Mutating a minibinder against a Marinomonas LysR substrate binding domain

The starting design is a 93-residue minibinder that lays its third helix against the target, a LysR substrate binding domain-containing protein from Marinomonas. Every structure and every effect on binding described here comes from computation, not experiment.

Target sequence: MNELWLGACVDEANYVFLLPNRPVLPDPVDIGFLKKPDVSILIDLNGNHWRKIFTIMAKLAAPSYDSWKVFRDKELLTKVGIAFSLDQLRDYRGVVFIVGNTFREGLPVVSSAQEIGEVHTSFVYLPYVWCPYLDYRQFPNILIEALREYILEKKC

Starting design: SGLSLEEKKEYFSRMLEVLRRVVEGMQENKDAIESLKDYTDEDFQKLLDEISALEKYLAENSDLPKEIQEAILGDGQEVRDSLDEETYRRLAQ

Predicted structure:
């Protein structure tokens, strides 16, 4: 039985987000939807909680920060992959966001990681980015912007 | 910043007043605002409860921890991201 993967595949994804929880999917769901999910359909099925998740993902991953809303709605899941277990990252070589605390026992923050933020923080040791859960109360916009800029600088 | 603690608390108190007004307006106009179709009554009540807790903190405490500042800003950002600028401005009046 294959573990769920949403959006851009390992060969194509600019970023991967490792999330601790799965969204409700259309029933029945087909492979075409899984490879190019419709964000509007997922938000309709899952509500405001997942709209916020996709919003923060878009702010982190958009080519231009100011275009994050259009990027979320039109392109996000064609450029970004979503994994739900560490095993799924085996063949991925790009930048991975390790979201929340769920996965930190299996992939701990390394002591040499750069800490970003103050009250709420992220840790960067590329290709790994350990970040808060994708909610504005835990992942404030000031941290999103700082983290995004740091990652872009270091990838160059 | 150049603001005193008292000035910062007043700024955040005013921000919470505006935020409460906007969230109440969002809830009253949910069906008329396309971007709010995914909000439930529970989503609005959660935001209002959070605003109330933050208002209570500011009223009962002399400090202003960074955690409280970031919570207020986070709730504010959620609301602003949910509305276009014209709608936000109209509800904030």
């Amino acid at each position: 039985m294959n573990e769920l993967w949403l959006g851009a595949c390992v060969d194509e994804a600019n970023y991967v987000f490792l999330l601790p929880n799965r969204p409700v999917l259309p029933d029945p769901v087909d492979i075409g939807f899984l490879k190019k999910p419709d964000v509007s359909i997922l938000i309709d099925l899952n509500g405001n909680h997942w709209r916020k998740i996709f919003t923060i993902m878009a702010k982190l991953a958009a080519p231009s920060y100011d275009s994050w809303k259009v990027f979320r709605d039109k392109e996000l899941l064609t450029k970004v992959g979503i994994a739900f277990s560490l095993d799924q990252l085996r063949d991925y070589r790009g930048v991975v966001f390790i979201v929340g605390n769920t996965f930190r026992e299996g992939l701990p923050v390394v002591s040499s990681a750069q800490e970003i933020g103050e009250v709420h923080t992220s840790f960067v040791y590329l290709p790994y980015v350990w970040c808060p859960y994708l909610d504005y109360r835990q992942f404030p916009n000031i941290l999103i912007e700082a983290l995004r800029e740091y990652i872009l600088e270091k990838k160059c | 910043s150049g603001l005193s603690l008292e000035e910062k608390k007043e700024y955040f108190s005013r921000m919470l007043e505006v935020l409460r007004r906007v969230v109440e307006g969002m809830q009253e106009n949910k069906d008329a605002i396309e971007s709010l179709k995914d909000y439930t009554d529970e989503d609005f009540q959660k935001l209002l409860d959070e605003i109330s807790a933050l208002e209570k903190y500011l009223a009962e405490n002399s400090d202003l921890p960074k955690e409280i500042q970031e919570a207020i800003l986070g709730d504010g950002q959620e609301v602003r991201d949910s509305l276009d600028e014209e709608t936000y401005r109209r509800l904030a009046q």

Along that helix, the binder's Lys66 and Glu70 meet a target loop at Val119 and His120, while its Ala71, Asp75 and Gln77 lie against the target stretch bearing Tyr136, Arg137 and Asn141. Farther on, binder Glu78 and Asp81 form salt bridges with target Lys52 and Lys59. The binder's second helix supplies Glu50 to Arg137, and a loop brings Tyr39 to target Arg51. Each mutant is made from the current lead, the best design so far, and compared with it.

The first mutant has asparagine in place of Glu78, which forms the salt bridge to target Lys52, hydrogen bonds to Asn48 and rests against Tyr136. Its predicted affinity is lower than that of the starting design, which remains the lead. No reliable bound arrangement emerges, so the cause is uncertain, though a shorter, neutral side chain may be unable to maintain that network.

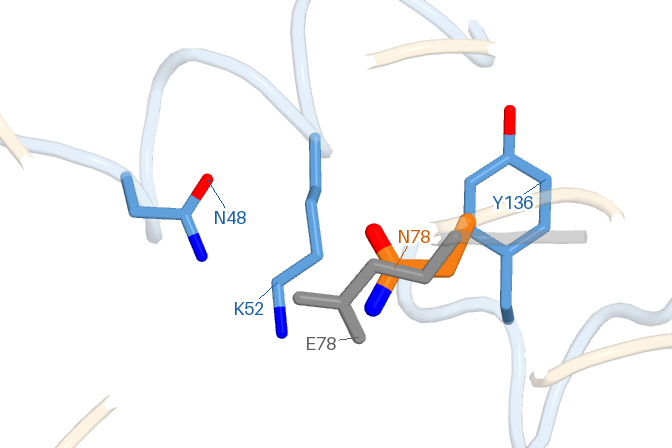
Asparagine (orange) in place of Glu78 (gray), with target Asn48, Lys52 and Tyr136 (blue). Throughout, dashed lines are the polar contacts of just the one model drawn; the text counts only contacts that most of the models share.

Next comes alanine in place of Gly74, a third-helix residue that only grazes target Tyr136. Compared with the current lead, modelled binding is stronger, and the mutation is kept. The new methyl group sits against target Tyr136 and Arg137, although binder Asp75 loses its salt bridge in this model. Alanine probably fills a small gap, and it also favors a helix more than glycine does.

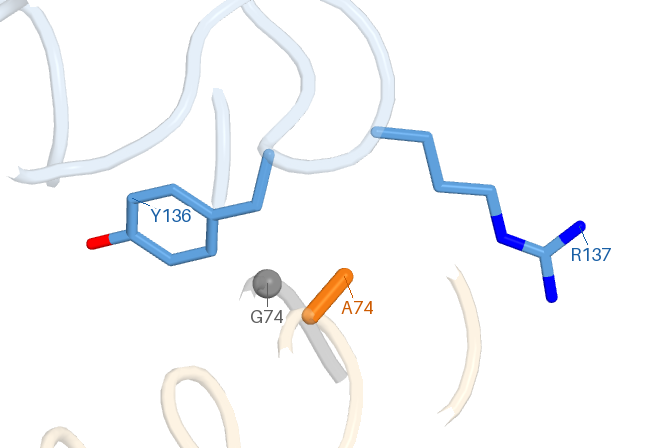
Alanine in place of Gly74, with target Tyr136 and Arg137.

Isoleucine in place of Leu83 alters a binder loop residue whose backbone hydrogen bonds to target Lys69. There is reason to expect much weaker binding, and leucine stays. The mutant cannot be placed on the target with confidence. Since the original contact uses the main chain, leucine may matter through the shape it allows the loop, which a side chain branched nearer the backbone could disturb.

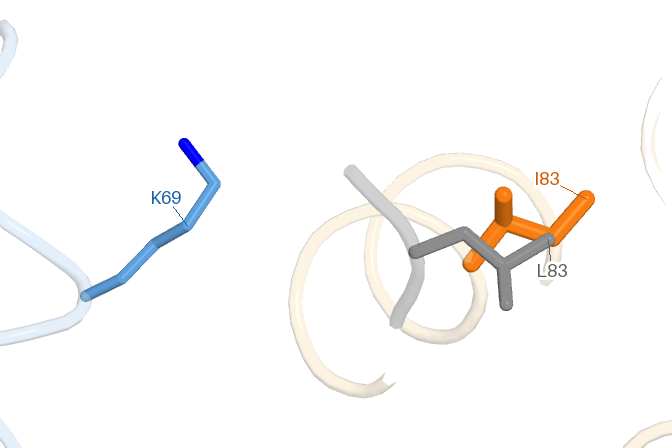
Isoleucine in place of Leu83, with target Lys69.

Proline in place of Leu83 changes the same residue, with its backbone bond to target Lys69. Following this mutation, the target is predicted to be bound far less well than by the current lead, which stands. The complex is again poorly defined. Proline restricts the backbone and lacks an amide hydrogen, so it too may distort the loop.

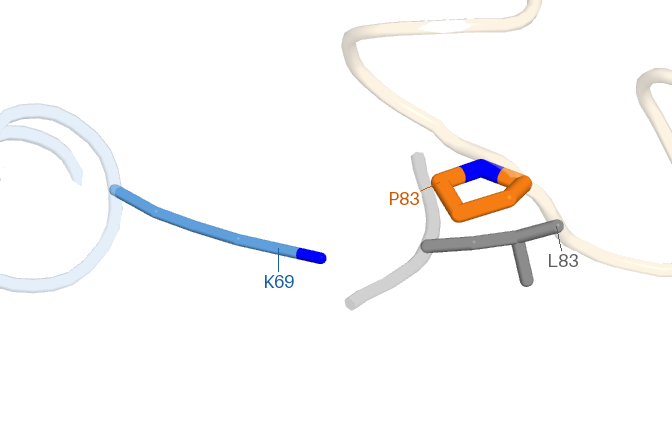
Proline in place of Leu83, with target Lys69.

Tryptophan in place of Ala74 puts a double ring where a methyl group meets target Tyr136 and Arg137. Here computed binding suffers badly, and alanine is retained. No dependable structure shows the new contacts. Taken with the glycine comparison, the result suggests a space that admits a methyl group but cannot hold a large ring.

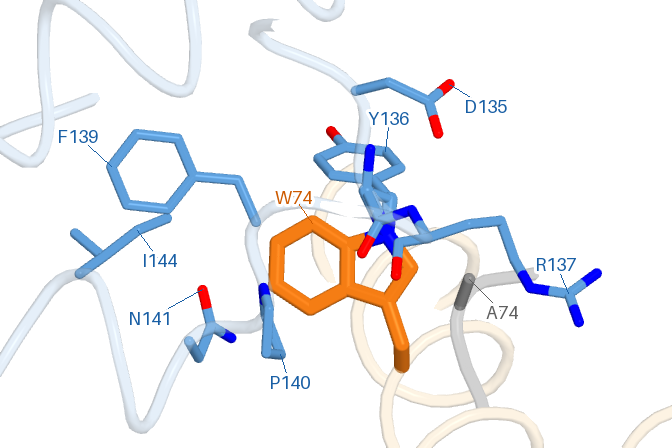
Tryptophan in place of Ala74, with target residues including Tyr136, Arg137, Pro140 and Asn141.

The next mutant carries tyrosine in place of Glu70, which in the current lead hydrogen bonds from the third helix to target His120. Against that lead, it likely wins on predicted binding by a wide margin, and it is carried forward. The tyrosine hydrogen bonds to target Glu118 and lies against that residue, Val119, His120 and Ile142. An aromatic ring plausibly covers this partly nonpolar patch better than a carboxylate can. Contacts shift elsewhere too: binder Asp38 and Tyr39 settle against target Gly47 and Asn48, while backbone bonds to target Arg51 and Lys69 disappear.

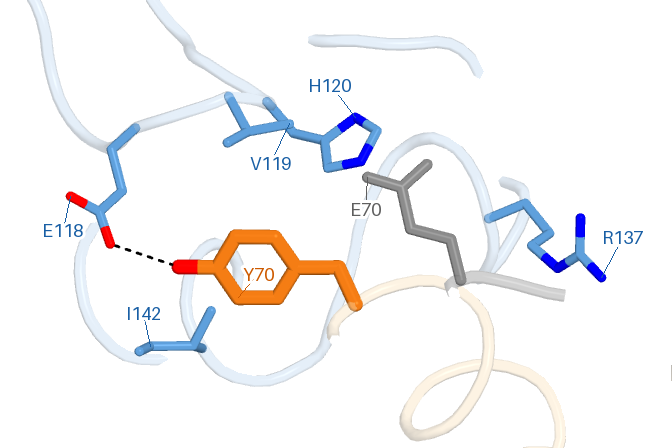
Tyrosine in place of Glu70, with target Glu118, Val119, His120, Arg137 and Ile142.

Histidine in place of Ala71 enlarges the neighboring helix residue, which rests on target Arg137. This mutant's predicted affinity is far lower than the current lead's, so it is dropped. Histidine scarcely reaches the arginine, and binder Glu50 stops packing against it, although binder Glu78 gains a salt bridge there. The polar ring may unsettle the arrangement around Arg137 while offering little contact of its own.

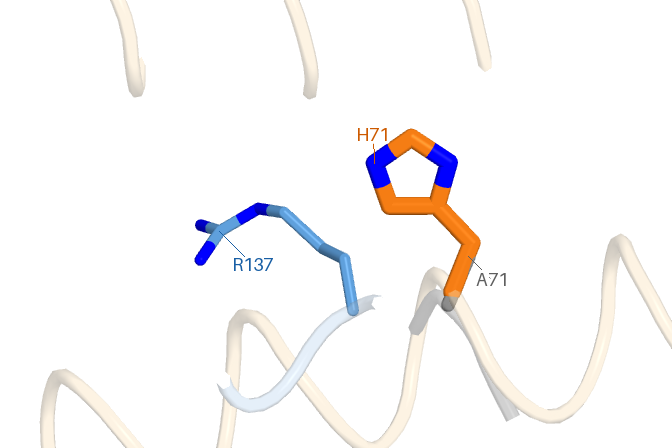
Histidine in place of Ala71, with target Arg137.

One turn along the helix comes isoleucine in place of Asp75, whose salt bridge to target Arg137 is present again in the current lead. Relative to that lead, modelled binding is much weaker, and aspartate stays. Isoleucine finds no lasting contact with the target, and binder Glu50 and Ala71 both lose their packing against the arginine. The aspartate's charge probably holds Arg137 where these neighbors can reach it.

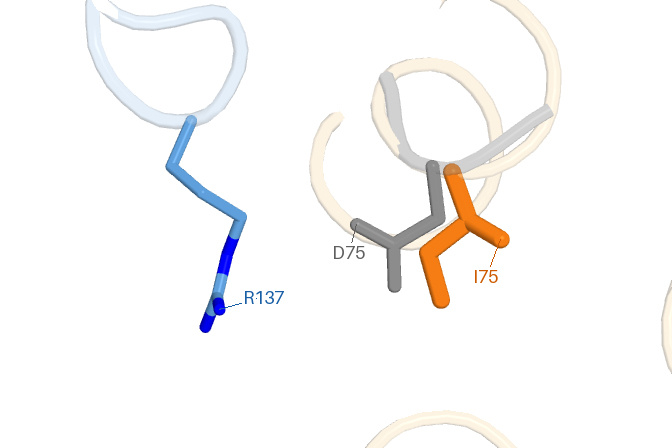
Isoleucine in place of Asp75, with target Arg137.

Phenylalanine in place of Tyr70 removes just the hydroxyl from the residue that hydrogen bonds to target Glu118 and covers the surrounding patch. There is reason to expect weaker binding, so tyrosine is retained. The ring still meets target Glu118, Val119 and His120, but the hydrogen bond and the contact with Ile142 are gone. The hydroxyl therefore appears to add something that the ring alone does not supply.

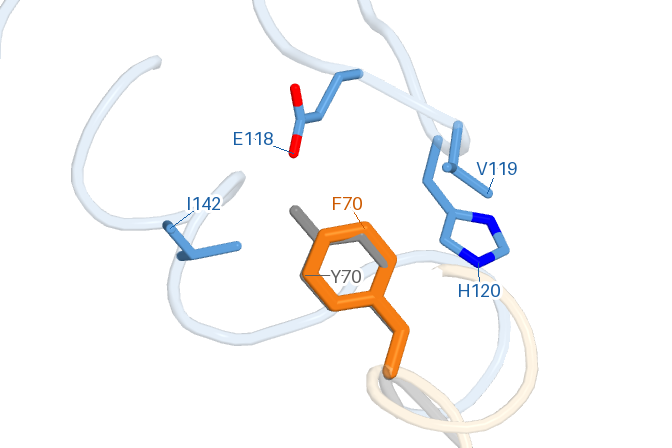
Phenylalanine in place of Tyr70, with target Glu118, Val119, His120 and Ile142.

Serine in place of Tyr39 shortens a binder loop residue that now leans on target Asn48. Following this mutation, the target is expected to be bound far less well than by the current lead, which is unchanged. The mutant has no trustworthy bound position. Serine keeps a hydroxyl, so the ring's bulk and reach are probably what matter, either for touching the target or for supporting the loop.

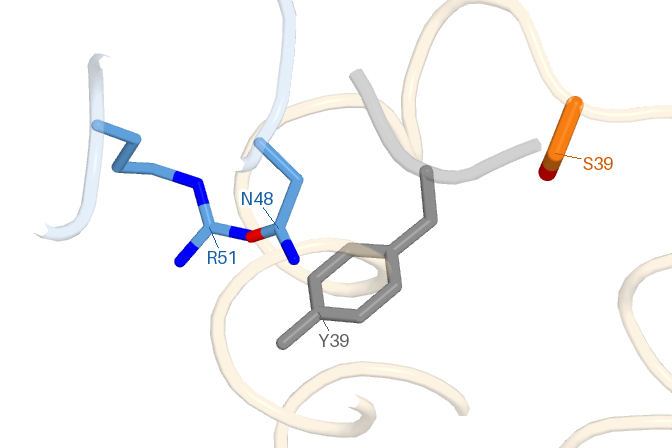
Serine in place of Tyr39, overlaid on the earlier design's pose, with target Asn48 and Arg51.

Tryptophan in place of Ala71 again replaces the methyl group lying on target Arg137. Against the current lead, it likely ties on predicted binding, and alanine stays. Tryptophan keeps the packing against the arginine, while binder Glu50 loses its salt bridge to it. Size alone thus cannot explain the histidine result. Continued contact with Arg137, which alanine and tryptophan both provide, seems the better explanation.

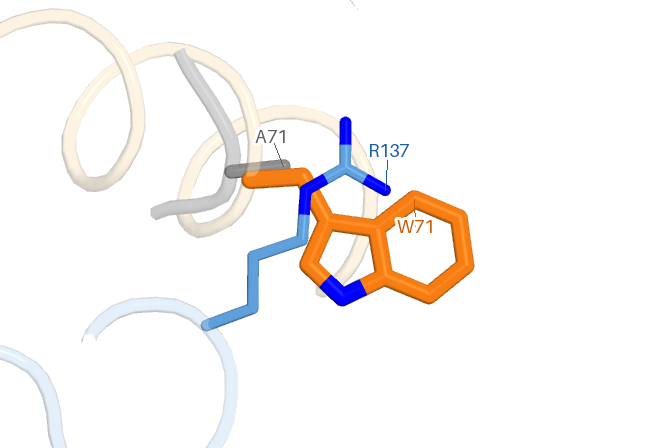
Tryptophan in place of Ala71, with target Arg137.

Glutamate in place of Gln77 puts a charge on a third-helix residue that touches target Tyr136 and hydrogen bonds to Asn141. This mutant's predicted affinity is higher, and it becomes the current lead. Glutamate packs against both residues as glutamine did, with its hydrogen bond now going to the backbone of Asn141. Nearby, binder Glu78 loses its bond to target Asn48. A carboxylate is a good acceptor for a backbone amide, which may account for the gain.

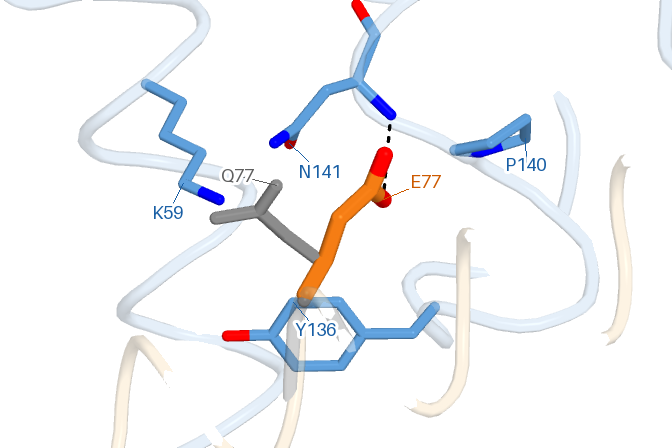
Glutamate in place of Gln77, with target Lys59, Tyr136, Pro140 and Asn141.

Asparagine in place of Glu78 now recurs in a lead where the glutamate pairs with target Lys52 and touches Tyr136. Compared with this lead, modelled binding is about equivalent, and the mutation is not adopted. Asparagine gives up Lys52, keeps Tyr136 and hydrogen bonds to target Arg51. That bond may offset the lost salt bridge, and there is no longer a bond to Asn48 to forfeit. The same mutation can fare differently once its surroundings change.

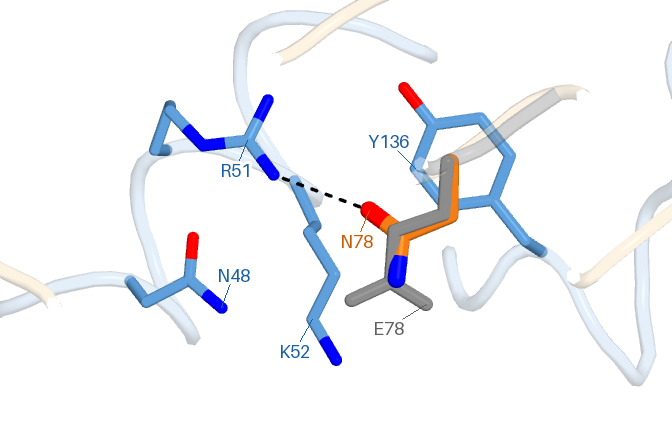
Asparagine in place of Glu78, with target Asn48, Arg51, Lys52 and Tyr136.

Arginine in place of Glu77 reverses the charge of the residue lying on target Tyr136 and bonded to the backbone of Asn141. In this case computed binding suffers greatly, and glutamate remains. No convincing complex is obtained. Arginine is longer than glutamine or glutamate and its side chain cannot accept a hydrogen bond as theirs do, so both fit and chemistry may be at fault.

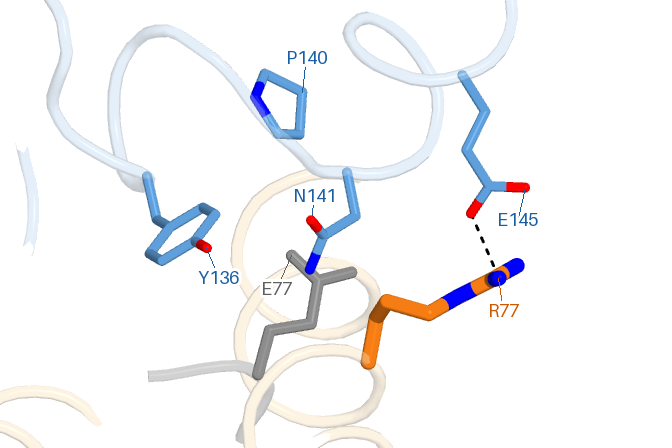
Arginine in place of Glu77, with target Tyr136, Pro140, Asn141 and Glu145.

Tryptophan in place of Glu78 brings an aromatic ring to the position that contacts target Lys52 and Tyr136. There is reason to expect weaker binding, and the current lead stands. Tryptophan touches both residues and hydrogen bonds to target Asn48, but makes no salt bridge. Meanwhile binder Asp38 loses contact with target Ile43 and Gly47, as does binder Tyr39 with Asn48. Since neutral asparagine is tolerated in this lead, crowding of that binder loop is a likelier cause than lost charge alone.

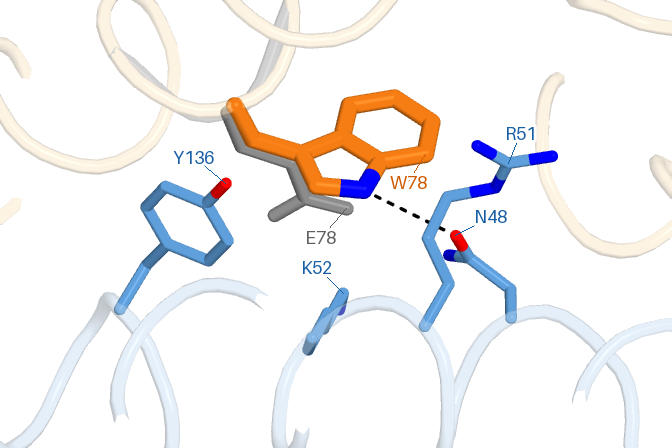
Tryptophan in place of Glu78, with target Asn48, Arg51, Lys52 and Tyr136.

Glutamine in place of Asp75 substitutes a neutral, polar side chain for the salt-bridge partner of target Arg137. Following this mutation, the target is predicted to be bound far less well than by the current lead, so aspartate is kept. Glutamine makes no persistent target contact, and binder Lys37, Asp38 and Tyr39 each lose an interaction. With polar and nonpolar replacements both faring poorly, the negative charge appears to be what counts.

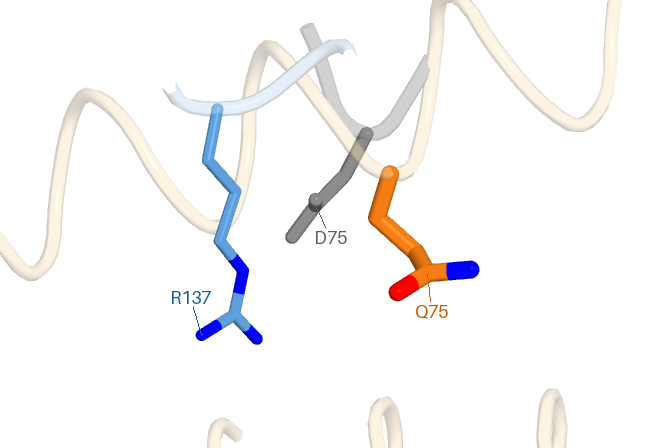
Glutamine in place of Asp75, with target Arg137.

The best design overall has tyrosine in place of Glu70, alanine in place of Gly74 and glutamate in place of Gln77. It is predicted to bind far better than the starting design, with a confidently modelled interface.

Final design: SGLSLEEKKEYFSRMLEVLRRVVEGMQENKDAIESLKDYTDEDFQKLLDEISALEKYLAENSDLPKEIQYAILADGEEVRDSLDEETYRRLAQ

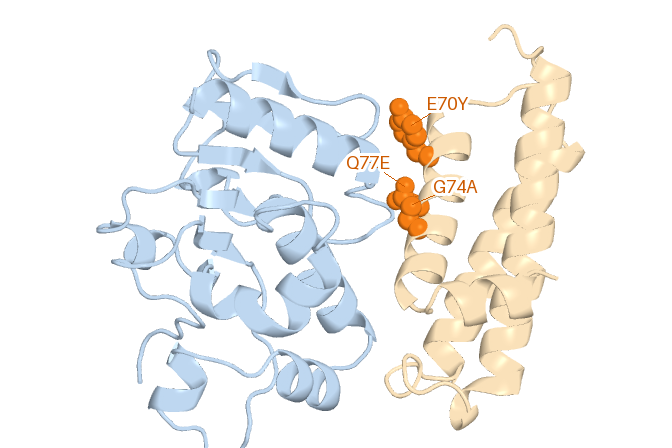
The final complex, with the target pale blue, the binder pale orange and the side chains that differ from the start as orange spheres.

For this target, the predictions favor an acidic helix fitted closely against target Tyr136 and Arg137. On the binder, that means tyrosine at 70, with both ring and hydroxyl, alanine at 74, aspartate at 75 to pair with Arg137, and glutamate at 77 to bond to the backbone of target Asn141. Position 71 takes alanine or tryptophan, and 78 takes glutamate or, in the final setting, asparagine. The binder's loops are best left with Tyr39 and Leu83. Its Lys37, Glu50, Lys66 and Asp81 form modelled salt bridges to target Asp44, Arg137, Glu118 and Lys59, respectively, though no mutant tests them. The predictions disfavor tryptophan at 74 or 78, histidine at 71, loss of charge at 75, arginine at 77, serine at 39, and isoleucine or proline at 83.